# A nanobody against a DUF1905 domain-containing protein

The target is a DUF1905 domain-containing protein from Micrococcales.

Target sequence: MEALEHTFSTVLVGDMGPHRWTCAIVEGSPEILGTGKAVRVRADIDGVITLTSLLPYRGRHMLPVKQAILNEIGKTAGDTVRVTIIGA

Starting nanobody, numbered sequentially rather than by an antibody scheme: QVQLVESGGGLVQPGGSLRLSCAASGFYFGTYSMNWVRQPPGKGLEWVSGIDSDSEFIVYADSVEGRFTIIRDNDKKMVYLQMTSLKTEDTAVYYCAKDREEDSNIFFGDVYHEGQGTQVTVSS

Folding the sequences together gives this model.
Amino acid sequence: MEALEHTFSTVLVGDMGPHRWTCAIVEGSPEILGTGKAVRVRADIDGVITLTSLLPYRGRHMLPVKQAILNEIGKTAGDTVRVTIIGA
Amino acid sequence: QVQLVESGGGLVQPGGSLRLSCAASGFYFGTYSMNWVRQPPGKGLEWVSGIDSDSEFIVYADSVEGRFTIIRDNDKKMVYLQMTSLKTEDTAVYYCAKDREEDSNIFFGDVYHEGQGTQVTVSS
Repeated sequence: MEALEHTFSTVLVGDMGPHRWTCAIVEGSPEILGTGKAVRVRADIDGVITLTSLLPYRGRHMLPVKQAILNEIGKTAGDTVRVTIIGA
Repeated sequence: QVQLVESGGGLVQPGGSLRLSCAASGFYFGTYSMNWVRQPPGKGLEWVSGIDSDSEFIVYADSVEGRFTIIRDNDKKMVYLQMTSLKTEDTAVYYCAKDREEDSNIFFGDVYHEGQGTQVTVSS
């Protein structure tokens, strides 16, 4: 996964996963990542940098966003975020 | 030195319950995702569940979803696995495992375990 850098904007989706997470869905991600399996990445979410994982989700990946990050950027499910995925 | 000490295993009948414990030391416990993995007889390691540093993100293997609950106590540096509705397929040595890298946001895949594990045997 060298040299991966992928920037997109998307609407945060609520009620994701077993604990009703707020997630960004990464469209086209298996082709971008080269795998359908979970991938560890560095993500820039509206300017907030975090280490995280992209988790398999219905032929794509989801990026769960921690509440502390949502609070910092002032957003919630239904809001648009700009996401940059940097491969590990 | 990282130490992970598991306990709480035992012999139970199908449908029974157990609560496993893991005492952690030797690393900054509160900055790592923690996991349970298991090794069934004659098989390799199988990931069971993970929990991130502040218990916001919790994930289970499909085979245990709805029956097992992972819990952490950062003040006591403990991880627990509450197991209910146990099946014979759950028979394994269970290990507590630390993620190899700090992950403020989520667990993954590449985990470190060092303990002896704790045996869970589910048998009639």

All structures and binding outcomes described here are computed, and none has been measured.

## The binder's second and third hypervariable loops

The first mutant carries D52T and F57L in the binder's second hypervariable loop, CDR2. The starting design cannot be placed reliably on the target, so none of its residues, Asp52 and Phe57 included, has assignable contacts. Predicted binding is reduced. The mutant's placement is also uncertain, leaving the loss unexplained.

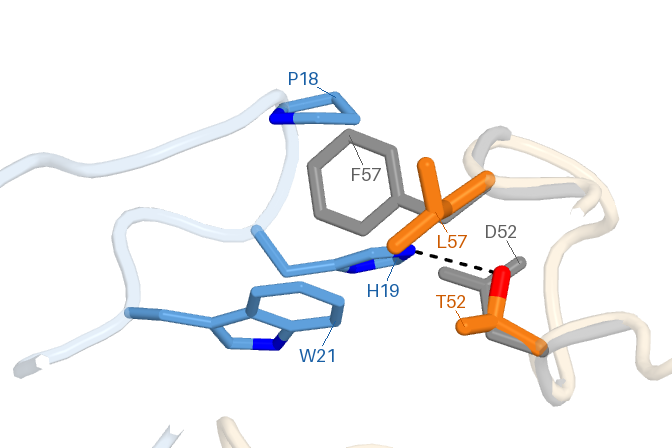
F57L and D52T near target Pro18, His19 and Trp21, with the old binder laid onto the new pose, old side chains in gray, new ones in orange and target residues in blue. In every panel, a dashed line is a polar contact in that particular model; some don't hold up in repeat predictions, and the text doesn't count them.

Again from the starting design, F57Y adds a hydroxyl to the ring, while D99S removes a charge from the third loop, CDR3. The pair is predicted to be deleterious, and no dependable contacts emerge.

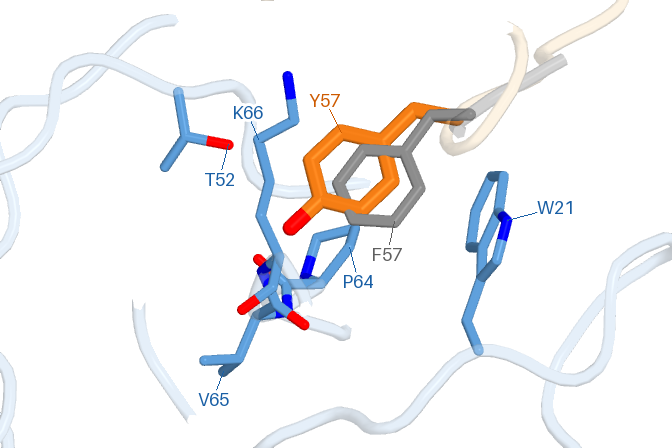
F57Y beside target Trp21, Thr52, Pro64, Val65 and Lys66.

F57Y is next paired with D99W, which puts a bulky indole in place of the carboxylate. This is predicted to weaken binding, with the pose still unsettled. Both mutants gain the tyrosine and lose the aspartate, so either change could be responsible.

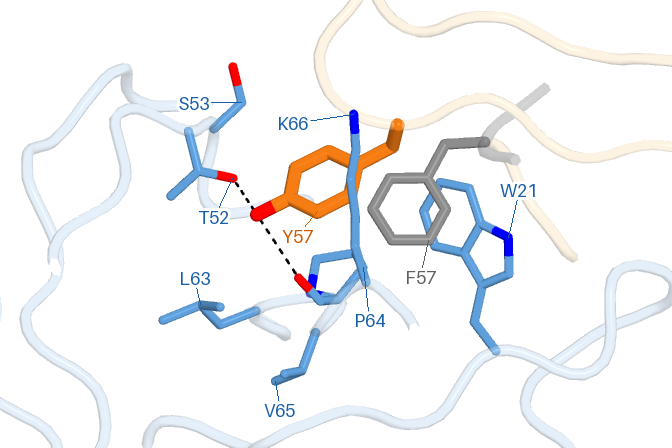
F57Y with target Trp21, Thr52, Ser53 and Leu63 through Lys66.

D52Q, E56W, D103I and F107V together remove three acidic side chains and shrink a hydrophobic one. Predicted binding is reduced, and there is no trustworthy interface to show why.

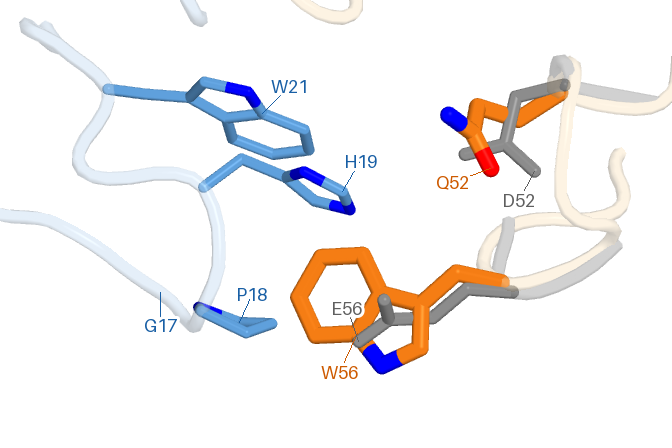
E56W and D52Q near target Gly17, Pro18, His19 and Trp21, with the old binder laid onto the new pose.

E56D shortens an acidic side chain, and its partner D103I makes another nonpolar. The combination is predicted to be deleterious. Neither new residue can be located against the target with confidence.

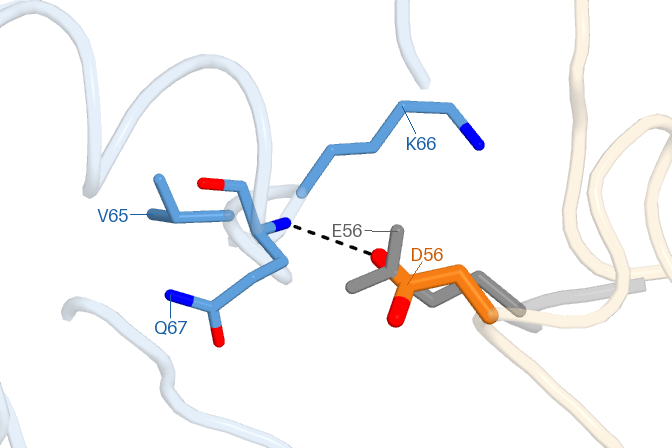
E56D beside target Val65, Lys66 and Gln67.

E56H and D99W replace a carboxylate in each loop with a ring. They are predicted to weaken binding, and the binder's orientation remains uncertain.

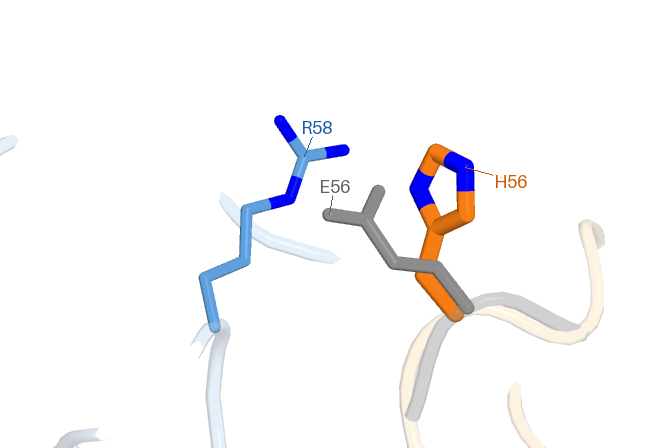
E56H near target Arg58, with the old binder laid onto the new pose.

## The middle of CDR3

I106R and F108K exchange two hydrophobic side chains for long, positively charged ones. Predicted binding is reduced relative to the starting design. Lost nonpolar surface is a possible cause, though there are no reliable contacts to support it.

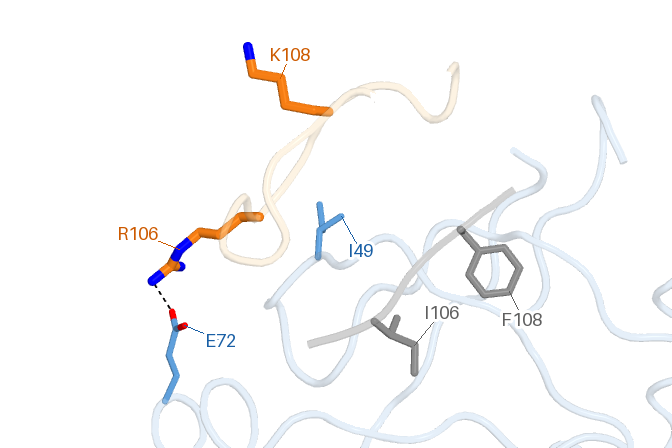
I106R and F108K near target Ile49 and Glu72, with the old binder laid onto the new pose.

E101Y trades an acid for an aromatic ring, and N105Q lengthens an amide side chain by one methylene. Neither old residue has an assignable partner. Predicted binding is improved, and this mutant becomes the best design so far.

The binder now has a defined pose. Its Tyr101 rests against target Arg40 and Leu51. Its Gln105 hydrogen-bonds to target Thr50 and Thr52, packs against both and against Lys66, and pairs backbone to backbone with target Leu51. A ring suits the flat guanidinium and aliphatic surfaces of arginine and leucine, and the longer amide may reach the threonines more easily. Which substitution matters more is unresolved.

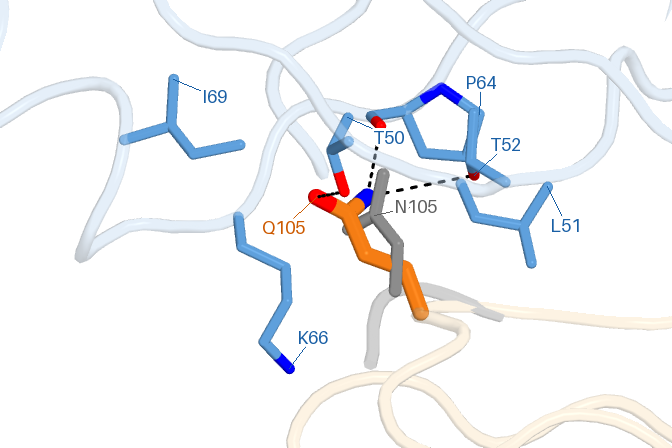
N105Q among target Thr50, Leu51, Thr52, Pro64, Lys66 and Ile69.

## Target Lys66, Trp21 and the neighbouring strand

With E101Y and N105Q carried forward, the next mutant adds D54P and E56Q. Binder Asp54 and Glu56 both form salt bridges with target Lys66. Glu56 also packs against target Lys66 and Gln67 and hydrogen-bonds to the Gln67 backbone. Predicted binding is greatly reduced, and the pose becomes uncertain. Removing negative charge around the lysine is a likely cause, and proline may also distort the loop.

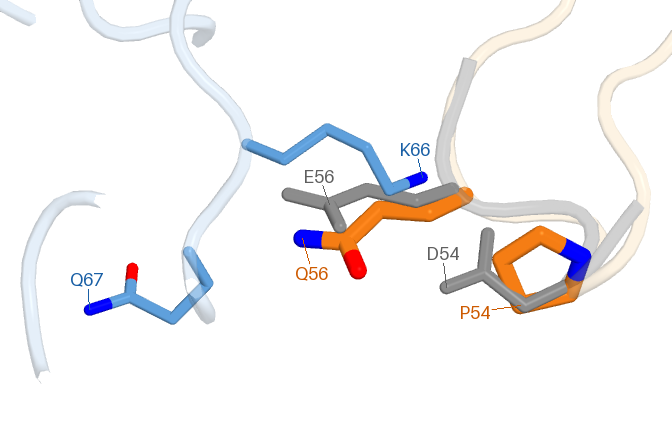
E56Q and D54P near target Lys66 and Gln67, with the mutant laid onto the earlier design's pose.

F57I and I106P alter two hydrophobic residues. Binder Phe57 lies against target Trp21, Pro64, Val65 and Lys66, while binder Ile106 touches target Leu55 and Pro64 and makes a backbone hydrogen bond to target Ser53. The pair is predicted to weaken binding. No reliable pose remains, perhaps because the smaller side chains cover this nonpolar patch less well in this background.

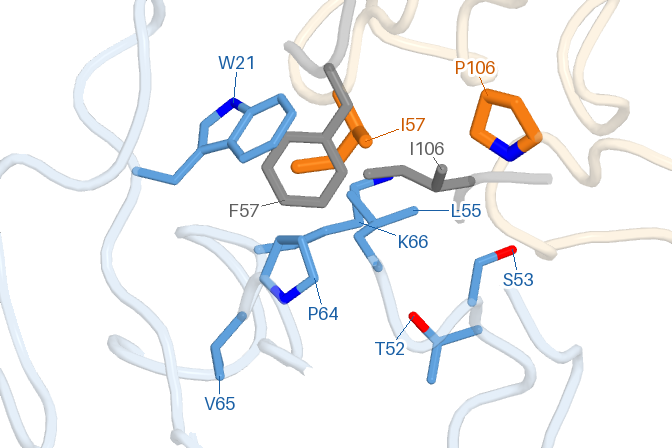
F57I and I106P with target Trp21, Thr52, Ser53, Leu55 and Pro64 through Lys66.

S104A and Q105D act along the target strand. Binder Ser104 hydrogen-bonds to target Arg40 and touches Leu51, and binder Gln105 engages target Thr50 through Thr52 and Lys66. The mutant is predicted to be deleterious, and its contacts cannot be assigned. Aspartate is shorter than glutamine and has no side-chain hydrogen-bond donor, so it may suit the threonines poorly.

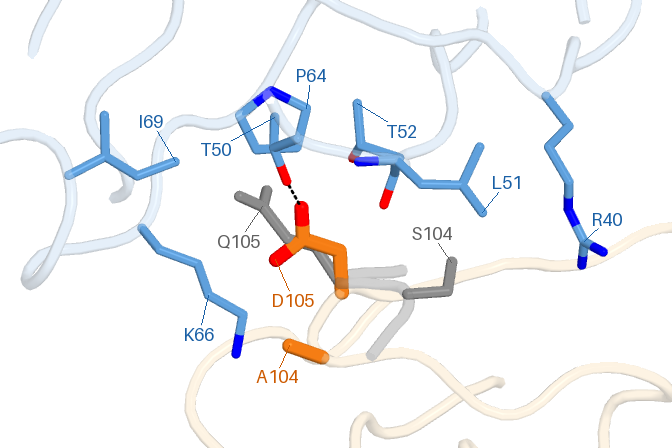
Q105D and S104A with target Arg40, Thr50 through Thr52, Pro64, Lys66 and Ile69.

F57I, S104A and I106P now return together with F108P. The first three old residues have the contacts just described, and binder Phe108 lies against target Ala38 and Leu55. This combination is predicted to strengthen binding, and all four substitutions enter the best design so far.

Binder Ile57 retains contact with target Trp21 and Lys66, Ala104 with target Leu51, and Pro108 with target Ala38, while Pro106 preserves the backbone hydrogen bond to target Ser53. Elsewhere in the binder, the Gln105 backbone gains a hydrogen bond to target Arg40, and Phe107 settles against target Ala38 and Val39. Binder Glu56 loses its salt bridge to target Lys66, and binder Val59 its contact with target Trp21.

The prolines may hold CDR3 in a shape that fits the target's strands. Since F57I and I106P fare worse as a pair, their effect appears to depend on S104A, F108P or both, or to be outweighed by them.

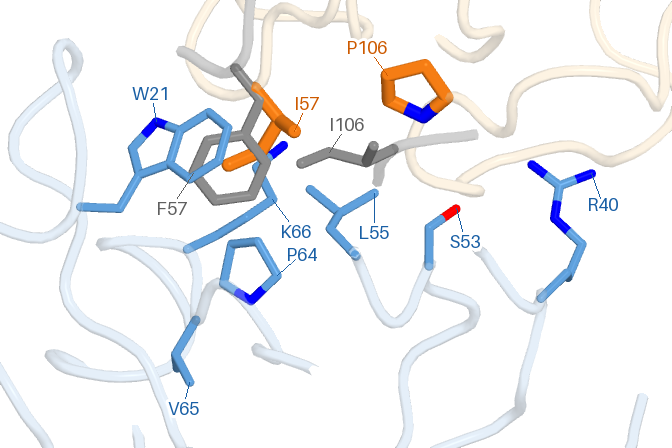
F57I and I106P with target Trp21, Arg40, Ser53, Leu55 and Pro64 through Lys66.

## The charged sites at target Arg40 and Lys66

The next mutant carries E56N, D99Y, Y101L and F107N. Binder Glu56 makes hydrogen bonds with target Trp21 and Gln67 and leans on Lys66. The other three surround target Arg40: Asp99 forms a salt bridge with it, and Tyr101 and Phe107 pack against it. Predicted binding is sharply reduced, leaving no dependable pose. Stripping the arginine of both its countercharge and its aromatic neighbours is a plausible cause, although E56N may contribute.

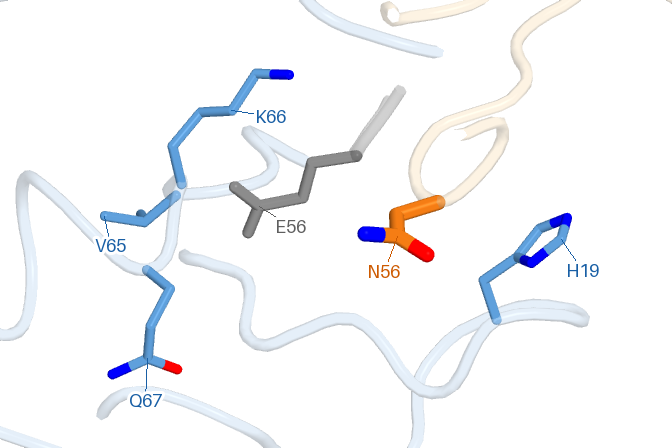
E56N near target His19, Val65, Lys66 and Gln67.

S53D and D103G are combined with two reversions, I57F and Y101E. Binder Ser53 only grazes target Lys66, as binder Asp103 does target Leu51. Binder Ile57 contacts target Trp21 and Lys66, and Tyr101 covers target Arg40 and Leu51. The set is predicted to be deleterious.

Several contacts are nevertheless gained. Binder Asp53 and Glu56 form salt bridges with target Lys66, and Phe57 again reaches target Pro64 and Val65. Binder Gly103 still only brushes target Leu51, while Glu101 keeps that leucine but loses target Arg40 despite their opposite charges. Lost aromatic packing, or the flexibility of glycine, may outweigh extra salt bridges to a lysine that already has acidic partners.

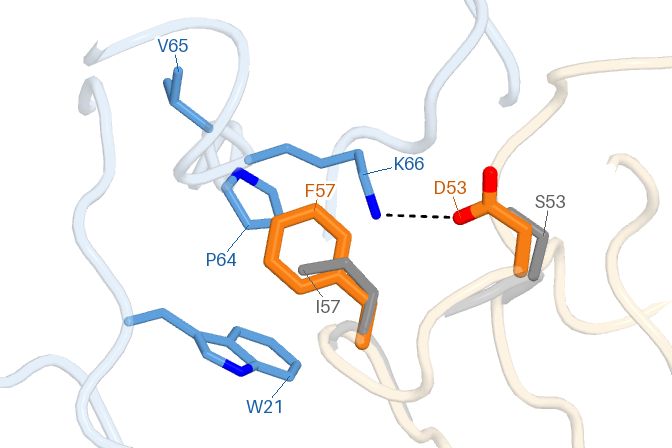
I57F and S53D beside target Trp21, Pro64, Val65 and Lys66.

## The binder's loops and their flanks

V59T and P106H change a binder valine that touches target Leu55 and the proline whose backbone bonds to target Ser53. They are predicted to weaken binding greatly, and the mutant cannot be placed with confidence. Threonine may be too polar beside the leucine, and histidine may loosen or crowd CDR3.

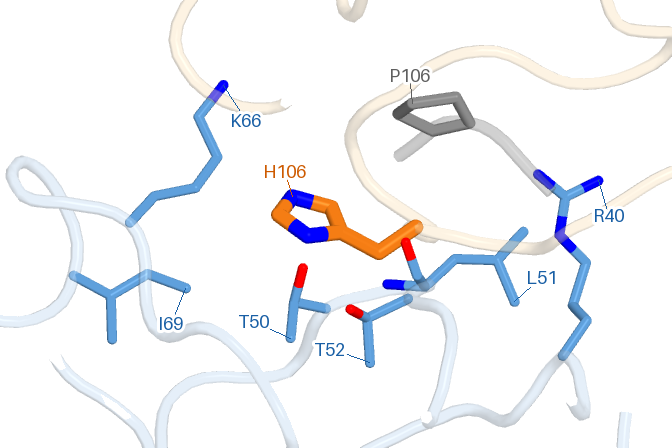
P106H near target Arg40, Thr50 through Thr52, Lys66 and Ile69, with the mutant laid onto the earlier design's pose.

Y28T and Y112R replace binder tyrosines in the first hypervariable loop and at the end of CDR3, neither of which touches the target consistently. Predicted binding is greatly improved, making this the best design so far. Thr28 and Arg112 make no steady contact either, although binder Pro108 now reaches target Leu55. The contacts do not explain so large a gain, which may reflect an indirect effect on loop conformation.

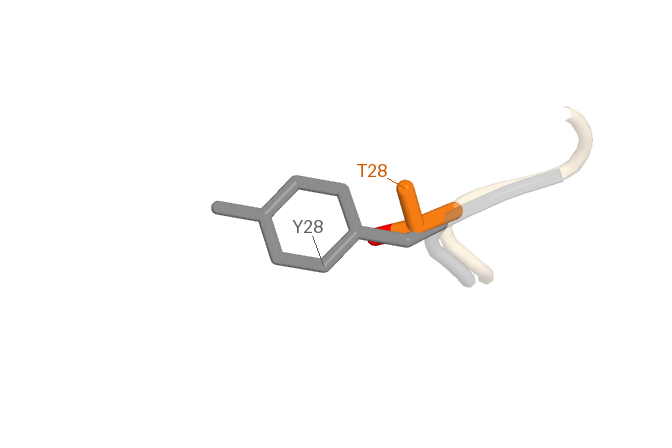
Y28T, with no target residue close enough to be drawn.

On this background come D54E, E56Q, D103S and P108Q. Binder Asp54 forms a salt bridge with target Lys66, and Glu56 contacts target Trp21, Lys66 and Gln67. Binder Asp103 skims target Leu51, and Pro108 sits against target Ala38 and Leu55. The mutant is predicted to be strongly deleterious, with no settled pose. Altered reach and charge near the lysine could be responsible, as could a polar, more flexible residue at binder position 108.

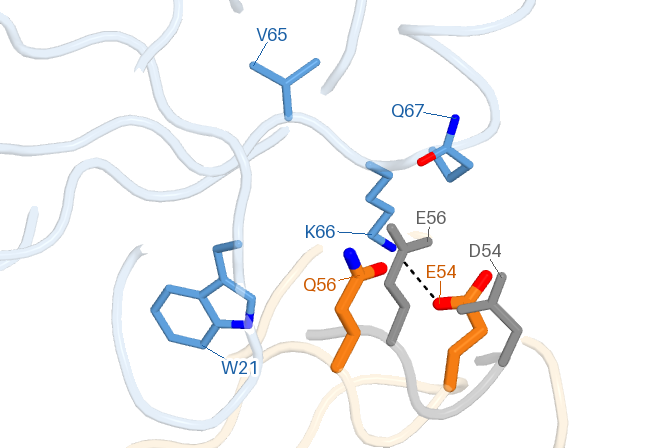
E56Q and D54E near target Trp21, Val65, Lys66 and Gln67.

E56Y and I58R replace the same binder glutamate and an isoleucine that rests on target His19. Predicted binding is much reduced, and the new contacts are uncertain. Tyrosine may fail to reproduce the hydrogen bond to the target Gln67 backbone, and arginine brings positive charge to a loop that faces a lysine.

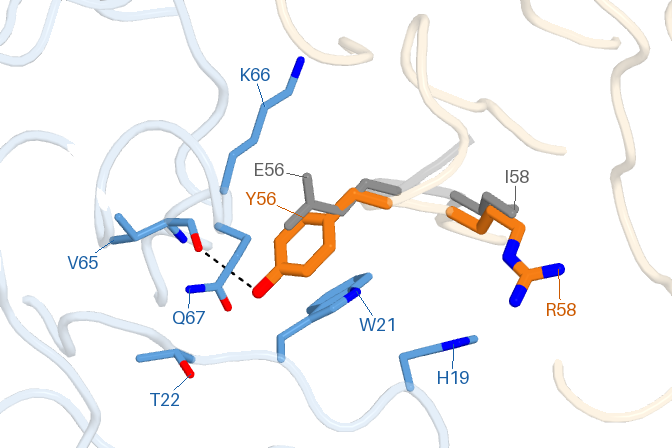
E56Y and I58R near target His19, Trp21, Thr22 and Val65 through Gln67.

## The interface as a whole

The best design overall carries Y28T, F57I, E101Y, S104A, N105Q, I106P, F108P and Y112R. Its predicted binding is greatly improved over the start, and its interface is modelled with confidence.

Final sequence: QVQLVESGGGLVQPGGSLRLSCAASGFTFGTYSMNWVRQPPGKGLEWVSGIDSDSEIIVYADSVEGRFTIIRDNDKKMVYLQMTSLKTEDTAVYYCAKDRYEDAQPFPGDVRHEGQGTQVTVSS

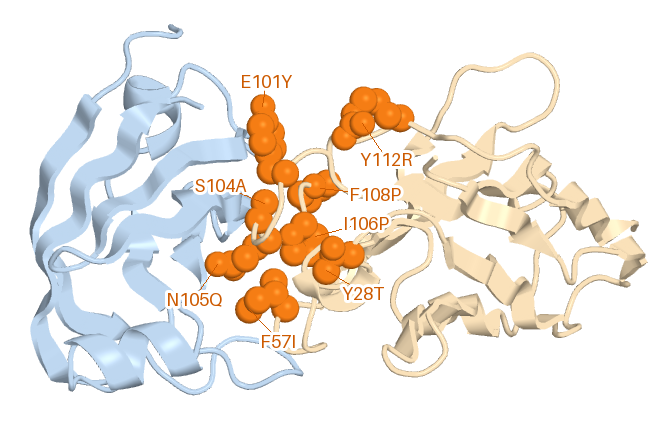
The whole final complex, with the target in pale blue, the binder in pale orange and the side chains that differ from the start as orange spheres.

The predictions favor a binder that meets target Lys66 and Arg40 with both countercharge and packing. Target Lys66 takes salt bridges from binder Asp52 and Asp54, with Glu56 and Ile57 alongside. Target Arg40 pairs with binder Asp99 and lies against the rings of Tyr101 and Phe107. Binder Glu56 appears to serve through packing and hydrogen bonds, from its own backbone to target Trp21 and from the residue to the target Gln67 backbone. Every mutant that replaces it fares worse, though always with other substitutions present.

Along the target strand, the favored design has a long neutral amide, Gln105, for target Thr50 and Thr52, with backbone hydrogen bonds to target Leu51 and Ser53. Compact nonpolar binder residues surround it: Ala104, Pro106 and Pro108, supported as a set with Ile57. Aliphatic side chains at binder positions 57 and 58 cover target Trp21 and His19. Away from the contacts, binder Thr28 and Arg112 are favored as a pair.

The predictions disfavor combinations that remove the binder's acids at 52, 54, 56 or 99, take the rings from 101 or 107, shorten Gln105 to aspartate, or put polar or charged side chains at 58, 59, 106 or 108. Because no substitution is tested alone, each of these preferences is an inference that may depend on the surrounding sequence.